Designing an antibody Fv against molybdenum cofactor cytidylyltransferase

The target is molybdenum cofactor cytidylyltransferase from an unclassified Arenibacter.

Target sequence: MPKDLHVAILIMAAGTSSRMKAIKQLLPWGDSTLMGNALNNARYSKATKVLTVLGAYQEEIQQATDFRHCETIYNPDWKMGLGNSIACGTKHLLGQDQVYGGIMVMLTDQPLIDDQYLNTLIDNFSNSQHSIVATKYVDRVGVPAIFGKIHFKALMELNSDHGAREIIKTHPNDVMGIAADGKELDIDTLEEYERVKKSNQ

Starting Fv, with heavy chain (HC) and light chain (LC) each numbered sequentially: VH: QVQLKQSGPGLVQPSQSLSITCTVSGFSLTDKAVHWVRQSPGKGLEWLGVILADGEKFYNTPFTSRLSINKDNSKSQVFFKMNSLQSNDTAIYYCARPLFTPFSPLAYWGQGTLVTVSA VL: DILLTQSPVILSVSPGERVSFSCRASQSIFPLLHWYQQRTNGSPRLLIKYASKLESGIPSRFSGSGSGTDFTLSINSVESEDIADYYCQQQSYDGATFGAGTKLELK

Modelled complex:
């Protein structure tokens, strides 16, 4: 059964980079930044809406990034953690007139995630009975992940720094995992950033 | 209004220590970082180091052995000290505050302190 | 180690002329490039942030552009108050680096 084809993307950019001494979202990547790369891939995906949730570095990211094609919001409670910022973005999307069949959560620190992979997630969500389509890791599933309508209340009620993983853990039979073939690699340190940047040249 | 006012010195003898006080107003040292930059004819503008709002410090590698940056939040003062001055340390020394975060461009500058190291 | 190369060393112009200042980075740093003005006996003054964003209070005759490694500061119509030295600066995760500067002078 085809689902509603309207999928919105939340790009999570509200957190600090306490382990880096840099603004992670603004690290150079290709001809842009990690933030700009995420925006570009989301913009050219099949998603019908892209929303960026800002927080700790809101003013600097706004000054350094071209948001002409993507709505932004500021979460004043960003210190409450990633889950709170997801809830903030979800509440904003669901307050709009457009009806969404799914909400995709993605981060800026997985720069190898591209629009083709995002489309793979959207296509599987549209063609499957699963209410969650998530990225497969070695020993778990995680973001980028699409949550169907039955999970929207749970997304709005997130209040921890664990993000949406808690929803995935409590619904294991509703989750389809999609292999990303190494694109899911995330950047948490400047050493990782330099290594990944060099290998992707 | 954000201001950074720098104290003293002028002429310094070789091997002596340089001390400059940067007194800030219009913001709190518990909210913003303060950077130090010098300007010399030979090397132009050169970043020296930073003290963060929480007191953490980072020094440019060539200066780590002789540079010390400290502050007193209650007096709104930042203290710059550099030891073992040589003639190539002759420069104008600036304190500066970033715009938003410690990684922001430097929007507010002190008036500069000319330091001359004589023979 | 990121090097910034500014050119030319000196620009000589008449009031009203359009001028451009070049800054080239040794590796890709976009958009983390900023421009400063320094008048004689003055402190550096922030003009352009993040390659193209005008700082508050800076006249609209100033503009910035760039991509990857190549950055340009422009003054659309030079005024006598624009006579100064101009510096580019990169801000990266391992510190800050400034270019050597370009002097703008009157003919």
């Amino acid at each position: 059964m085809p689902k509603d084809l309207h999928v919105a993307i939340l790009i999570m950019a509200a957190g600090t980079s306490s382990r880096m001494k840099a603004i992670k979202q603004l690290l150079p990547w290709g001809d842009s930044t990690l933030m700009g790369n995420a925006l570009n891939n989301a913009r050219y995906s099949k998603a019908t809406k892209v929303l960026t949730v800002l927080g700790a570095y809101q003013e600097e990211i706004q000054q350094a990034t071209d948001f002409r094609h993507c709505e932004t919001i500021y979460n004043p409670d960003w210190k409450m953690g990633l889950g709170n910022s997801i809830a903030c973005g979800t509440k904003h999307l669901l307050g709009q007139d457009q009806v969404y069949g799914g909400i995709m959560v993605m981060l800026t620190d997985q720069p190898l995630i591209d629009d083709q992979y995002l489309n793979t997630l959207i296509d599987n969500f549209s063609n499957s009975q699963h209410s969650i389509v998530a990225t497969k890791y070695v020993d778990r599933v995680g973001v980028p992940a699409i949550f169907g309508k039955i999970h929207f209340k749970a997304l709005m009620e997130l209040n921890s720094d664990h993000g949406a993983r808690e929803i995935i853990k409590t619904h294991p039979n509703d989750v389809m995992g999609i292999a990303a073939d190494g694109k899911e690699l995330d950047i948490d340190t400047l050493e990782e950033y330099e290594r990944v940047k060099k290998s992707n040249q | 209004q954000v201001q950074l006012k720098q104290s003293g010195p002028g002429l310094v003898q070789p091997s002596q220590s340089l001390s400059i006080t940067c007194t800030v107003s219009g913001f709190s040292l518990t909210d913003k970082a303060v950077h130090w930059v010098r300007q010399s004819p030979g090397k132009g503008l050169e970043w020296l180091g930073v003290i963060l709002a929480d007191g953490e410090k980072f020094y440019n590698t060539p200066f780590t052995s002789r540079l010390s940056i400290n502050k007193d939040n209650s007096k709104s003062q930042v203290f710059f000290k550099m030891n073992s001055l040589q003639s190539n340390d002759t420069a104008i020394y600036y304190c500066a505050r970033p715009l938003f975060t410690p990684f922001s461009p430097l929007a507010y500058w002190g008036q500069g302190t000319l330091v001359t190291v004589s023979a | 180690d990121i090097l910034l190369t500014q050119s030319p060393v000196i620009l000589s112009v008449s009031p009203g002329e359009r001028v451009s200042f070049s800054c080239r980075a040794s590796q890709s740093i976009f958009p983390l490039l900023h421009w400063y003005q320094q008048r004689t006996n003055g402190s550096p003054r922030l003009l352009i942030k993040y390659a193209s964003k005008l700082e508050s209070g800076i006249p609209s005759r100033f503009s910035g552009s760039g991509s990857g490694t190549d950055f340009t500061l422009s003054i659309n119509s030079v005024e006598s108050e624009d006579i100064a030295d101009y510096y580019c600066q990169q801000q990266s995760y391992d510190g800050a680096t400034f270019g050597a500067g370009t002097k703008l002078e009157l003919k």

All structures and outcomes here come from computational prediction, and real binding may differ.

Trial 1. What happens with HC S104A, in CDR-H3? Prediction: The replacement is predicted to impair binding. HC S104 hydrogen-bonds to E60 on a target helix, and with alanine the Fv has no reliable modelled pose. The missing hydroxyl is a plausible cause, since a methyl group offers a carboxylate no partner.

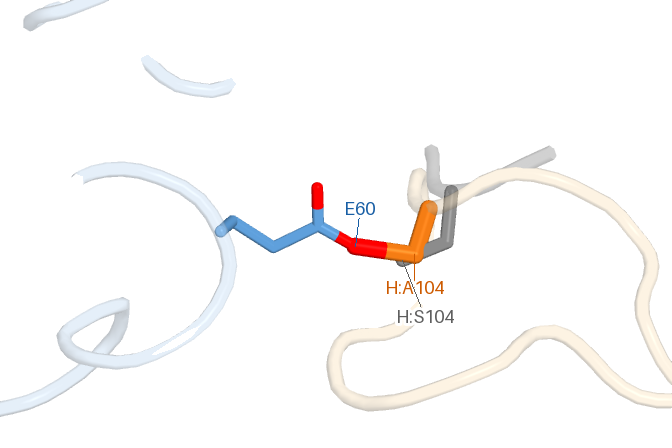
HC S104A beside target E60, with the old side chain in gray, the new one in orange and target residues in blue. The close-ups each come from a single predicted structure, whose polar contacts are dashed; only those that persist from model to model count as bonds in the text.

Trial 2. How does HC S104V compare with the starting design? Prediction: This too is predicted to diminish binding, and the placement is again uncertain. Valine adds branched bulk but cannot hydrogen-bond to the target's E60 through its side chain. Both results suggest that a small polar residue suits this spot.

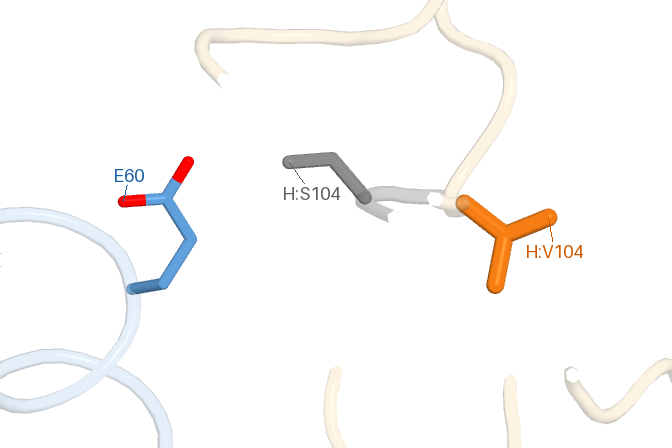
HC S104V beside target E60.

Trial 3. What about HC F58D, HC S104K and LC S28Q together? Prediction: The trio is predicted to impair binding. Originally, HC F58 in CDR-H2 rests against the target's K21, HC S104 bonds to its E60, and LC S28 in CDR-L1 bonds to the backbone of its G30. Aspartate near lysine and lysine near glutamate look complementary, but charges also need room and the proper geometry. No dependable pose emerges, and no single replacement can be blamed.

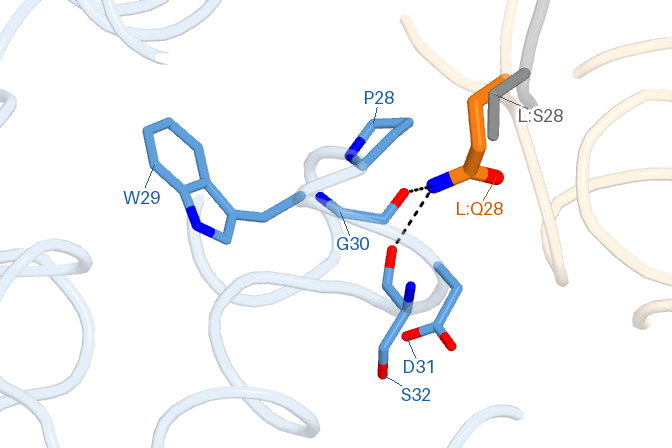
LC S28Q with target P28, W29, G30, D31 and S32.

Trial 4. What follows from pairing LC F30H in CDR-L1 with LC S92L in CDR-L3? Prediction: The pair is predicted to improve binding and becomes the current lead. LC S92 has no lasting target contact, whereas leucine settles against the target's L27 and P28, a nonpolar stretch of loop. LC H30, like the phenylalanine before it, only brushes the target's P28, S32 and T33. Elsewhere, HC F103 gains target Y57 and LC D94 gains target K21. The new hydrophobic packing is an appealing explanation, though neither replacement is tested alone.

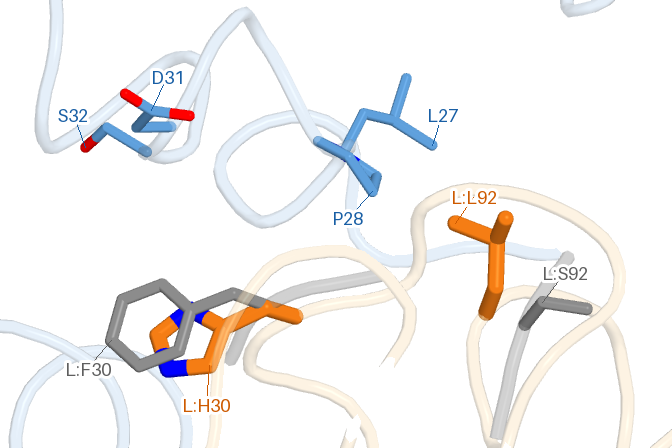
LC F30H and LC S92L with target L27, P28, D31 and S32.

Trial 5. What does HC F100L do in CDR-H3? Prediction: It is predicted to diminish binding sharply. The ring of HC F100 lies across the target's helical residues E59, E60 and Q63, and the leucine variant cannot be placed with confidence. Hydrophobicity alone seems insufficient here: a flat ring probably covers the carbon portions of these long polar side chains better.

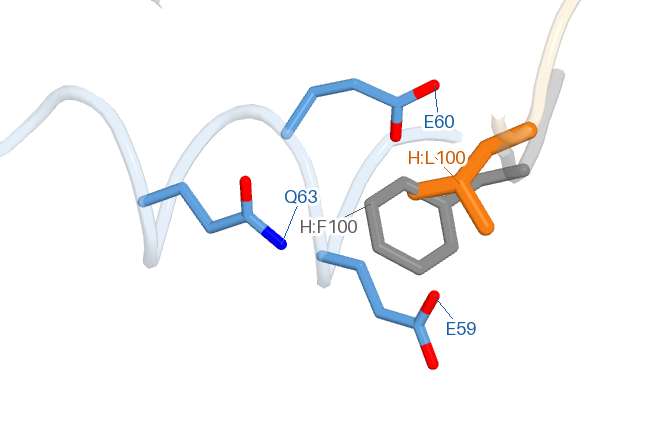
HC F100L with target E59, E60 and Q63.

Trial 6. How do LC S28N, LC L32F and LC Y50D fare as a set? Prediction: They are predicted to impair binding severely. In the current lead, LC S28 grazes the target's P28 and G30, LC L32 meets its L26, and LC Y50 in CDR-L2 covers its E60, Q63 and A64. The variant has no trustworthy pose. Aspartate may be repelled by target E60, and phenylalanine may crowd target L26, but these effects cannot be separated.

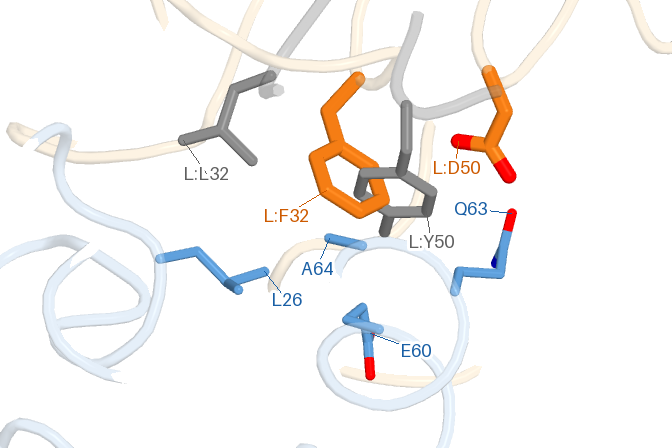
LC L32F and LC Y50D with target L26, E60, Q63 and A64.

Trial 7. Suppose we combine HC T101L with LC H30S? Prediction: This is predicted to diminish binding greatly, leaving the pose unresolved. HC T101 in CDR-H3 sits against the target's E60 and hydrogen-bonds to it through both side chain and backbone. LC H30 has only glancing contact with the target's P28, S32 and T33. Losing the threonine hydroxyl therefore seems the likelier cause, although the serine may contribute.

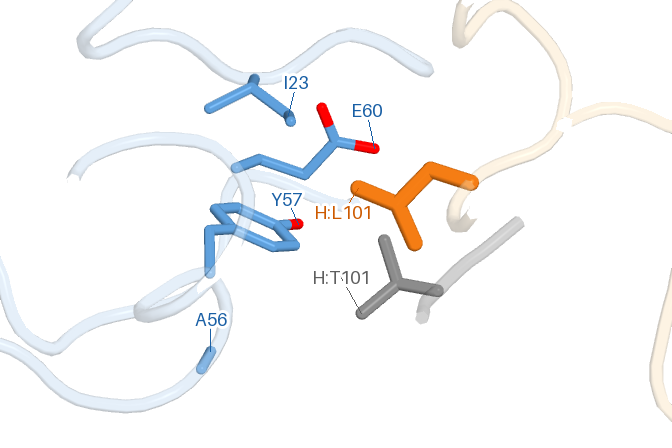
HC T101L with target I23, A56, Y57 and E60.

Trial 8. What of HC F100M together with LC Y50S? Prediction: These replacements are predicted to impair binding heavily. Both remove a ring from the same target helix, where HC F100 covers E59, E60 and Q63, and LC Y50 covers E60, Q63 and A64. No convincing pose remains. Flexible methionine and small serine presumably supply too little flat surface, though their shares of the loss are unknown.

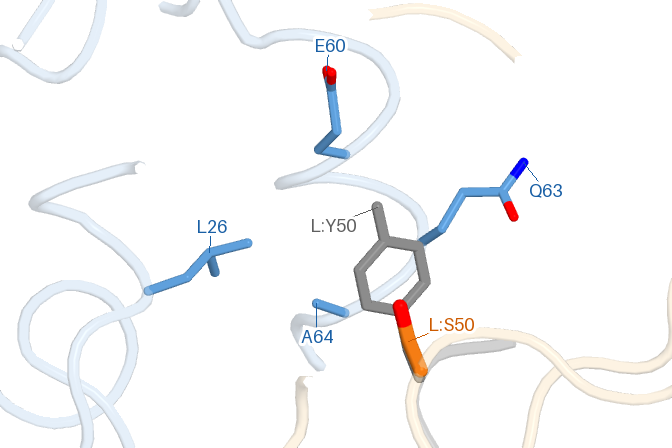
LC Y50S, laid onto the earlier design's pose, with target L26, E60, Q63 and A64.

Trial 9. What is the effect of LC K53F, in CDR-L2? Prediction: It is predicted to diminish binding steeply. LC K53 leans on the target's Q63, and with phenylalanine the modelled placement becomes unreliable. That contact alone hardly explains so large a drop. A flexible, positively charged side chain may suit the edge of this acidic helix better than a rigid nonpolar ring.

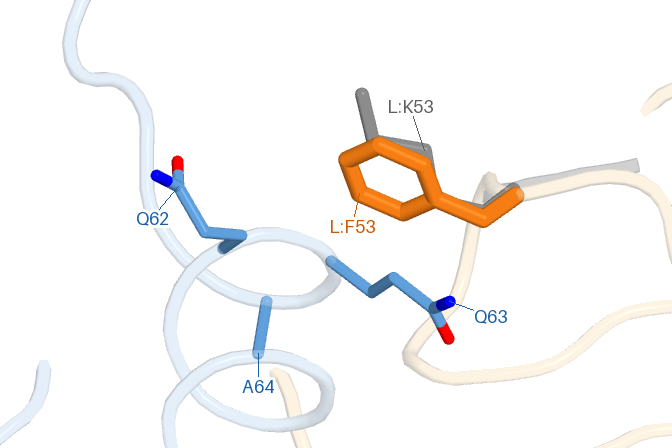
LC K53F with target Q62, Q63 and A64.

Trial 10. Where do LC L32F, LC Y50L and LC L92R take us? Prediction: Together they are predicted to impair binding substantially, with no secure pose. In the current lead, LC L32 touches the target's L26, LC Y50 its helix, and LC L92 its L27 and P28. The variant enlarges one leucine, removes the tyrosine ring and brings a charge to a nonpolar patch. Any of these could be responsible.

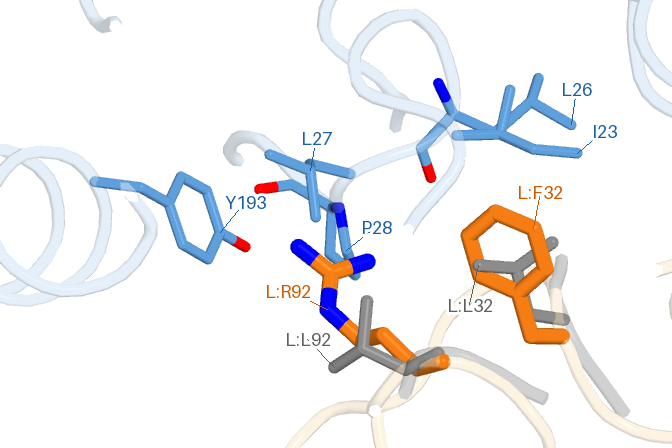
LC L92R and LC L32F, laid onto the earlier design's pose, with target I23, L26, L27, P28 and Y193.

Trial 11. And HC F100W on its own? Prediction: Tryptophan is predicted to boost binding, and this design becomes the current lead. It meets the same target residues as phenylalanine, E59, E60 and Q63, probably covering them more fully. Set beside leucine and methionine, it points to a preference for a broad aromatic face. The gain comes even though HC F103 loses target Y57 and LC L92 loses target L27. HC S104 also trades its hydrogen bond to target E60 for simple packing, so that bond appears dispensable in this setting.

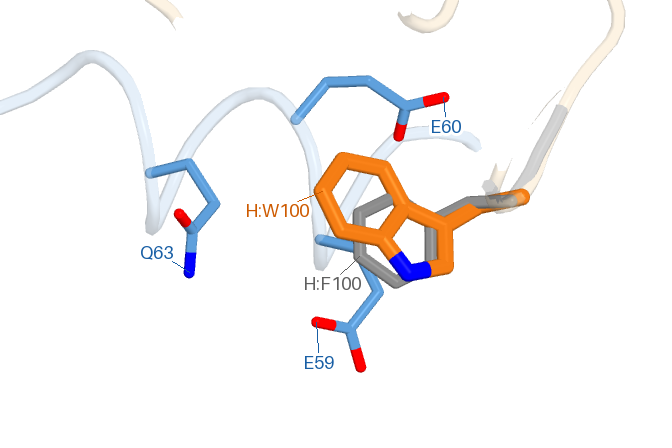
HC F100W with target E59, E60 and Q63.

Trial 12. What do LC P31I in CDR-L1 and LC G95P in CDR-L3 bring? Prediction: The combination is predicted to diminish binding. LC P31 rests on the target's T33, while isoleucine reaches its A64 instead. LC position 95 makes no lasting contact with either residue in place. LC H30 gains target S32 and the HC S104 hydrogen bond returns, but LC K49 loses its bond to target Q63 and LC Y93 leaves target L190. These mixed changes do not settle the cause, though proline may restrict a backbone that needs glycine's freedom.

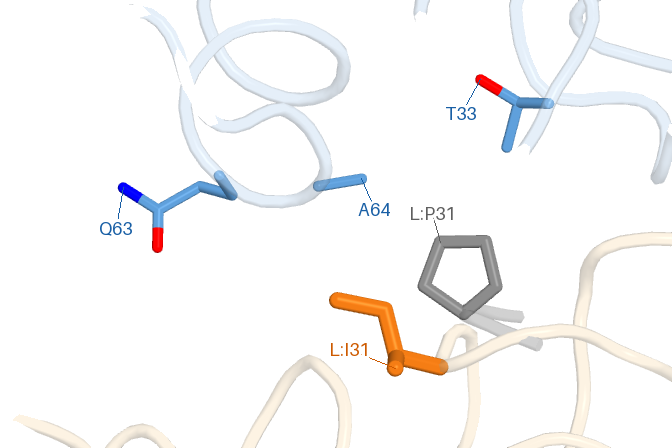
LC P31I with target T33, Q63 and A64.

Trial 13. How about LC I29M in CDR-L1 with LC K53S? Prediction: This pair is predicted to impair binding. Methionine, like isoleucine, just skims the target's P28, while serine scarcely reaches the target's Q63, against which lysine packs. The contacts given up in trial 11 return, without offsetting the loss. Lysine's reach and charge may matter, as with LC K53F, but methionine could also disturb its own loop.

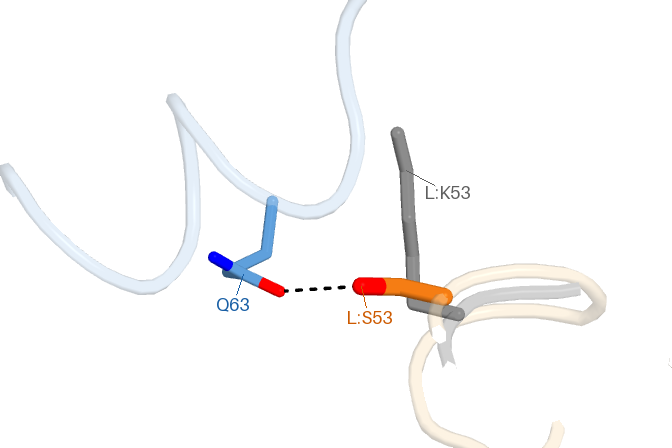
LC K53S beside target Q63.

Trial 14. What results from HC F58H plus LC D94S in CDR-L3? Prediction: Binding is predicted to stay about the same, so the current lead is kept. Histidine gives up the phenylalanine's packing on the target's K21. LC S94 packs against that lysine and forms a backbone-to-backbone hydrogen bond with it, where aspartate has no lasting contact in the current lead. One hold on target K21 may simply substitute for another, amid other small shifts.

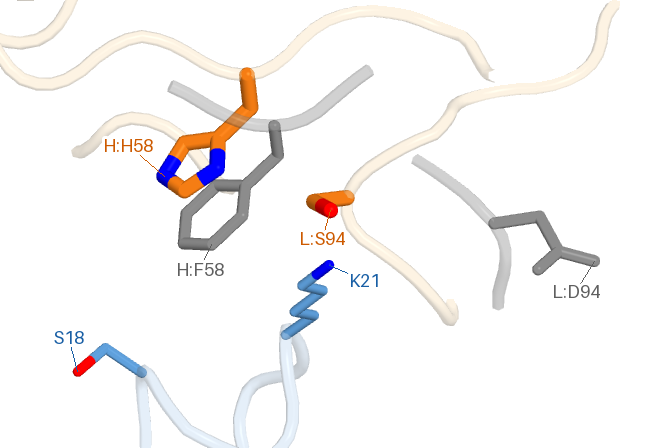
HC F58H and LC D94S with target S18 and K21.

Trial 15. What happens with HC K57T in CDR-H2, HC P102H in CDR-H3 and LC P31I? Prediction: The three are predicted to improve binding and are carried forward. Neither HC position holds a lasting target contact before or after, and LC I31 again moves from the target's T33 to its A64. LC H30 now packs against target S32 and T33, and HC F103 regains target Y57. Meanwhile, HC F58 loses target K21, LC K49 loses its bond to target Q63, and LC Y50 loses target E60. Altered loop shapes may help, but no replacement can take sole credit, especially as LC P31I also appears in trial 12.

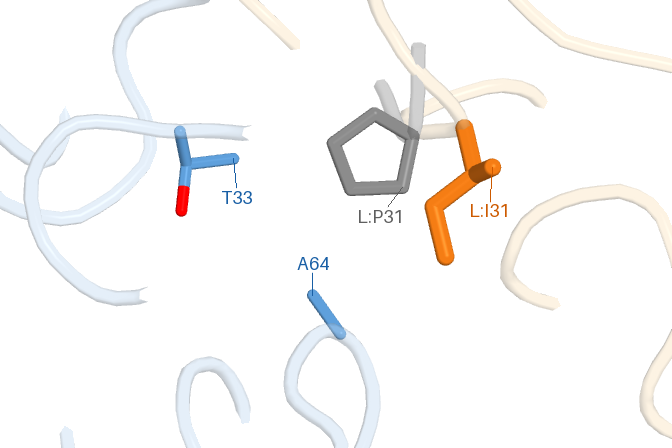
LC P31I with target T33 and A64.

The best design overall comes from trial 15 and carries HC K57T, HC F100W, HC P102H, LC F30H, LC P31I and LC S92L. It has a confidently modelled interface and is predicted to bind far better than the start.

Final sequences: VH: QVQLKQSGPGLVQPSQSLSITCTVSGFSLTDKAVHWVRQSPGKGLEWLGVILADGETFYNTPFTSRLSINKDNSKSQVFFKMNSLQSNDTAIYYCARPLWTHFSPLAYWGQGTLVTVSA VL: DILLTQSPVILSVSPGERVSFSCRASQSIHILLHWYQQRTNGSPRLLIKYASKLESGIPSRFSGSGSGTDFTLSINSVESEDIADYYCQQQLYDGATFGAGTKLELK

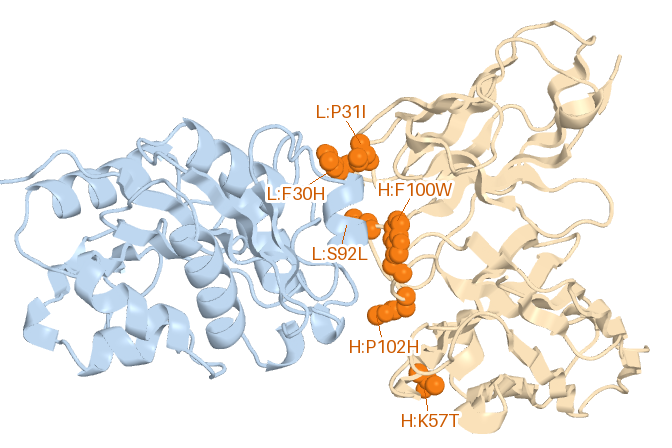
The whole final complex, with the target in pale blue, the binder in pale orange and side chains that differ from the start as orange spheres.

What does this target want from a binder? Along its helix at E59, E60, Q63 and A64, the predictions favor broad rings and well-placed polar groups. That means tryptophan at HC 100, tyrosine at LC 50, lysine at LC 53, and threonine at HC 101 to hydrogen-bond with target E60. Serine is preferred among the residues tried at HC 104.

On the target's loops, the favored design relies mostly on nonpolar packing. HC F103 covers target K21, A22, I23 and Y57, while LC L32 and LC L92 meet target L26, L27 and P28. LC Y93 bridges target A22 and L190, LC H30 rests on target S32 and T33, and LC D94 holds target K21 through packing and a backbone bond.

The predictions argue most directly against leucine at HC 100, alanine or valine at HC 104, and phenylalanine at LC 53. On evidence from combined replacements only, they also discourage removing the LC Y50 ring or the HC T101 hydroxyl, enlarging LC L32, and placing arginine at LC 92 or proline at LC 95.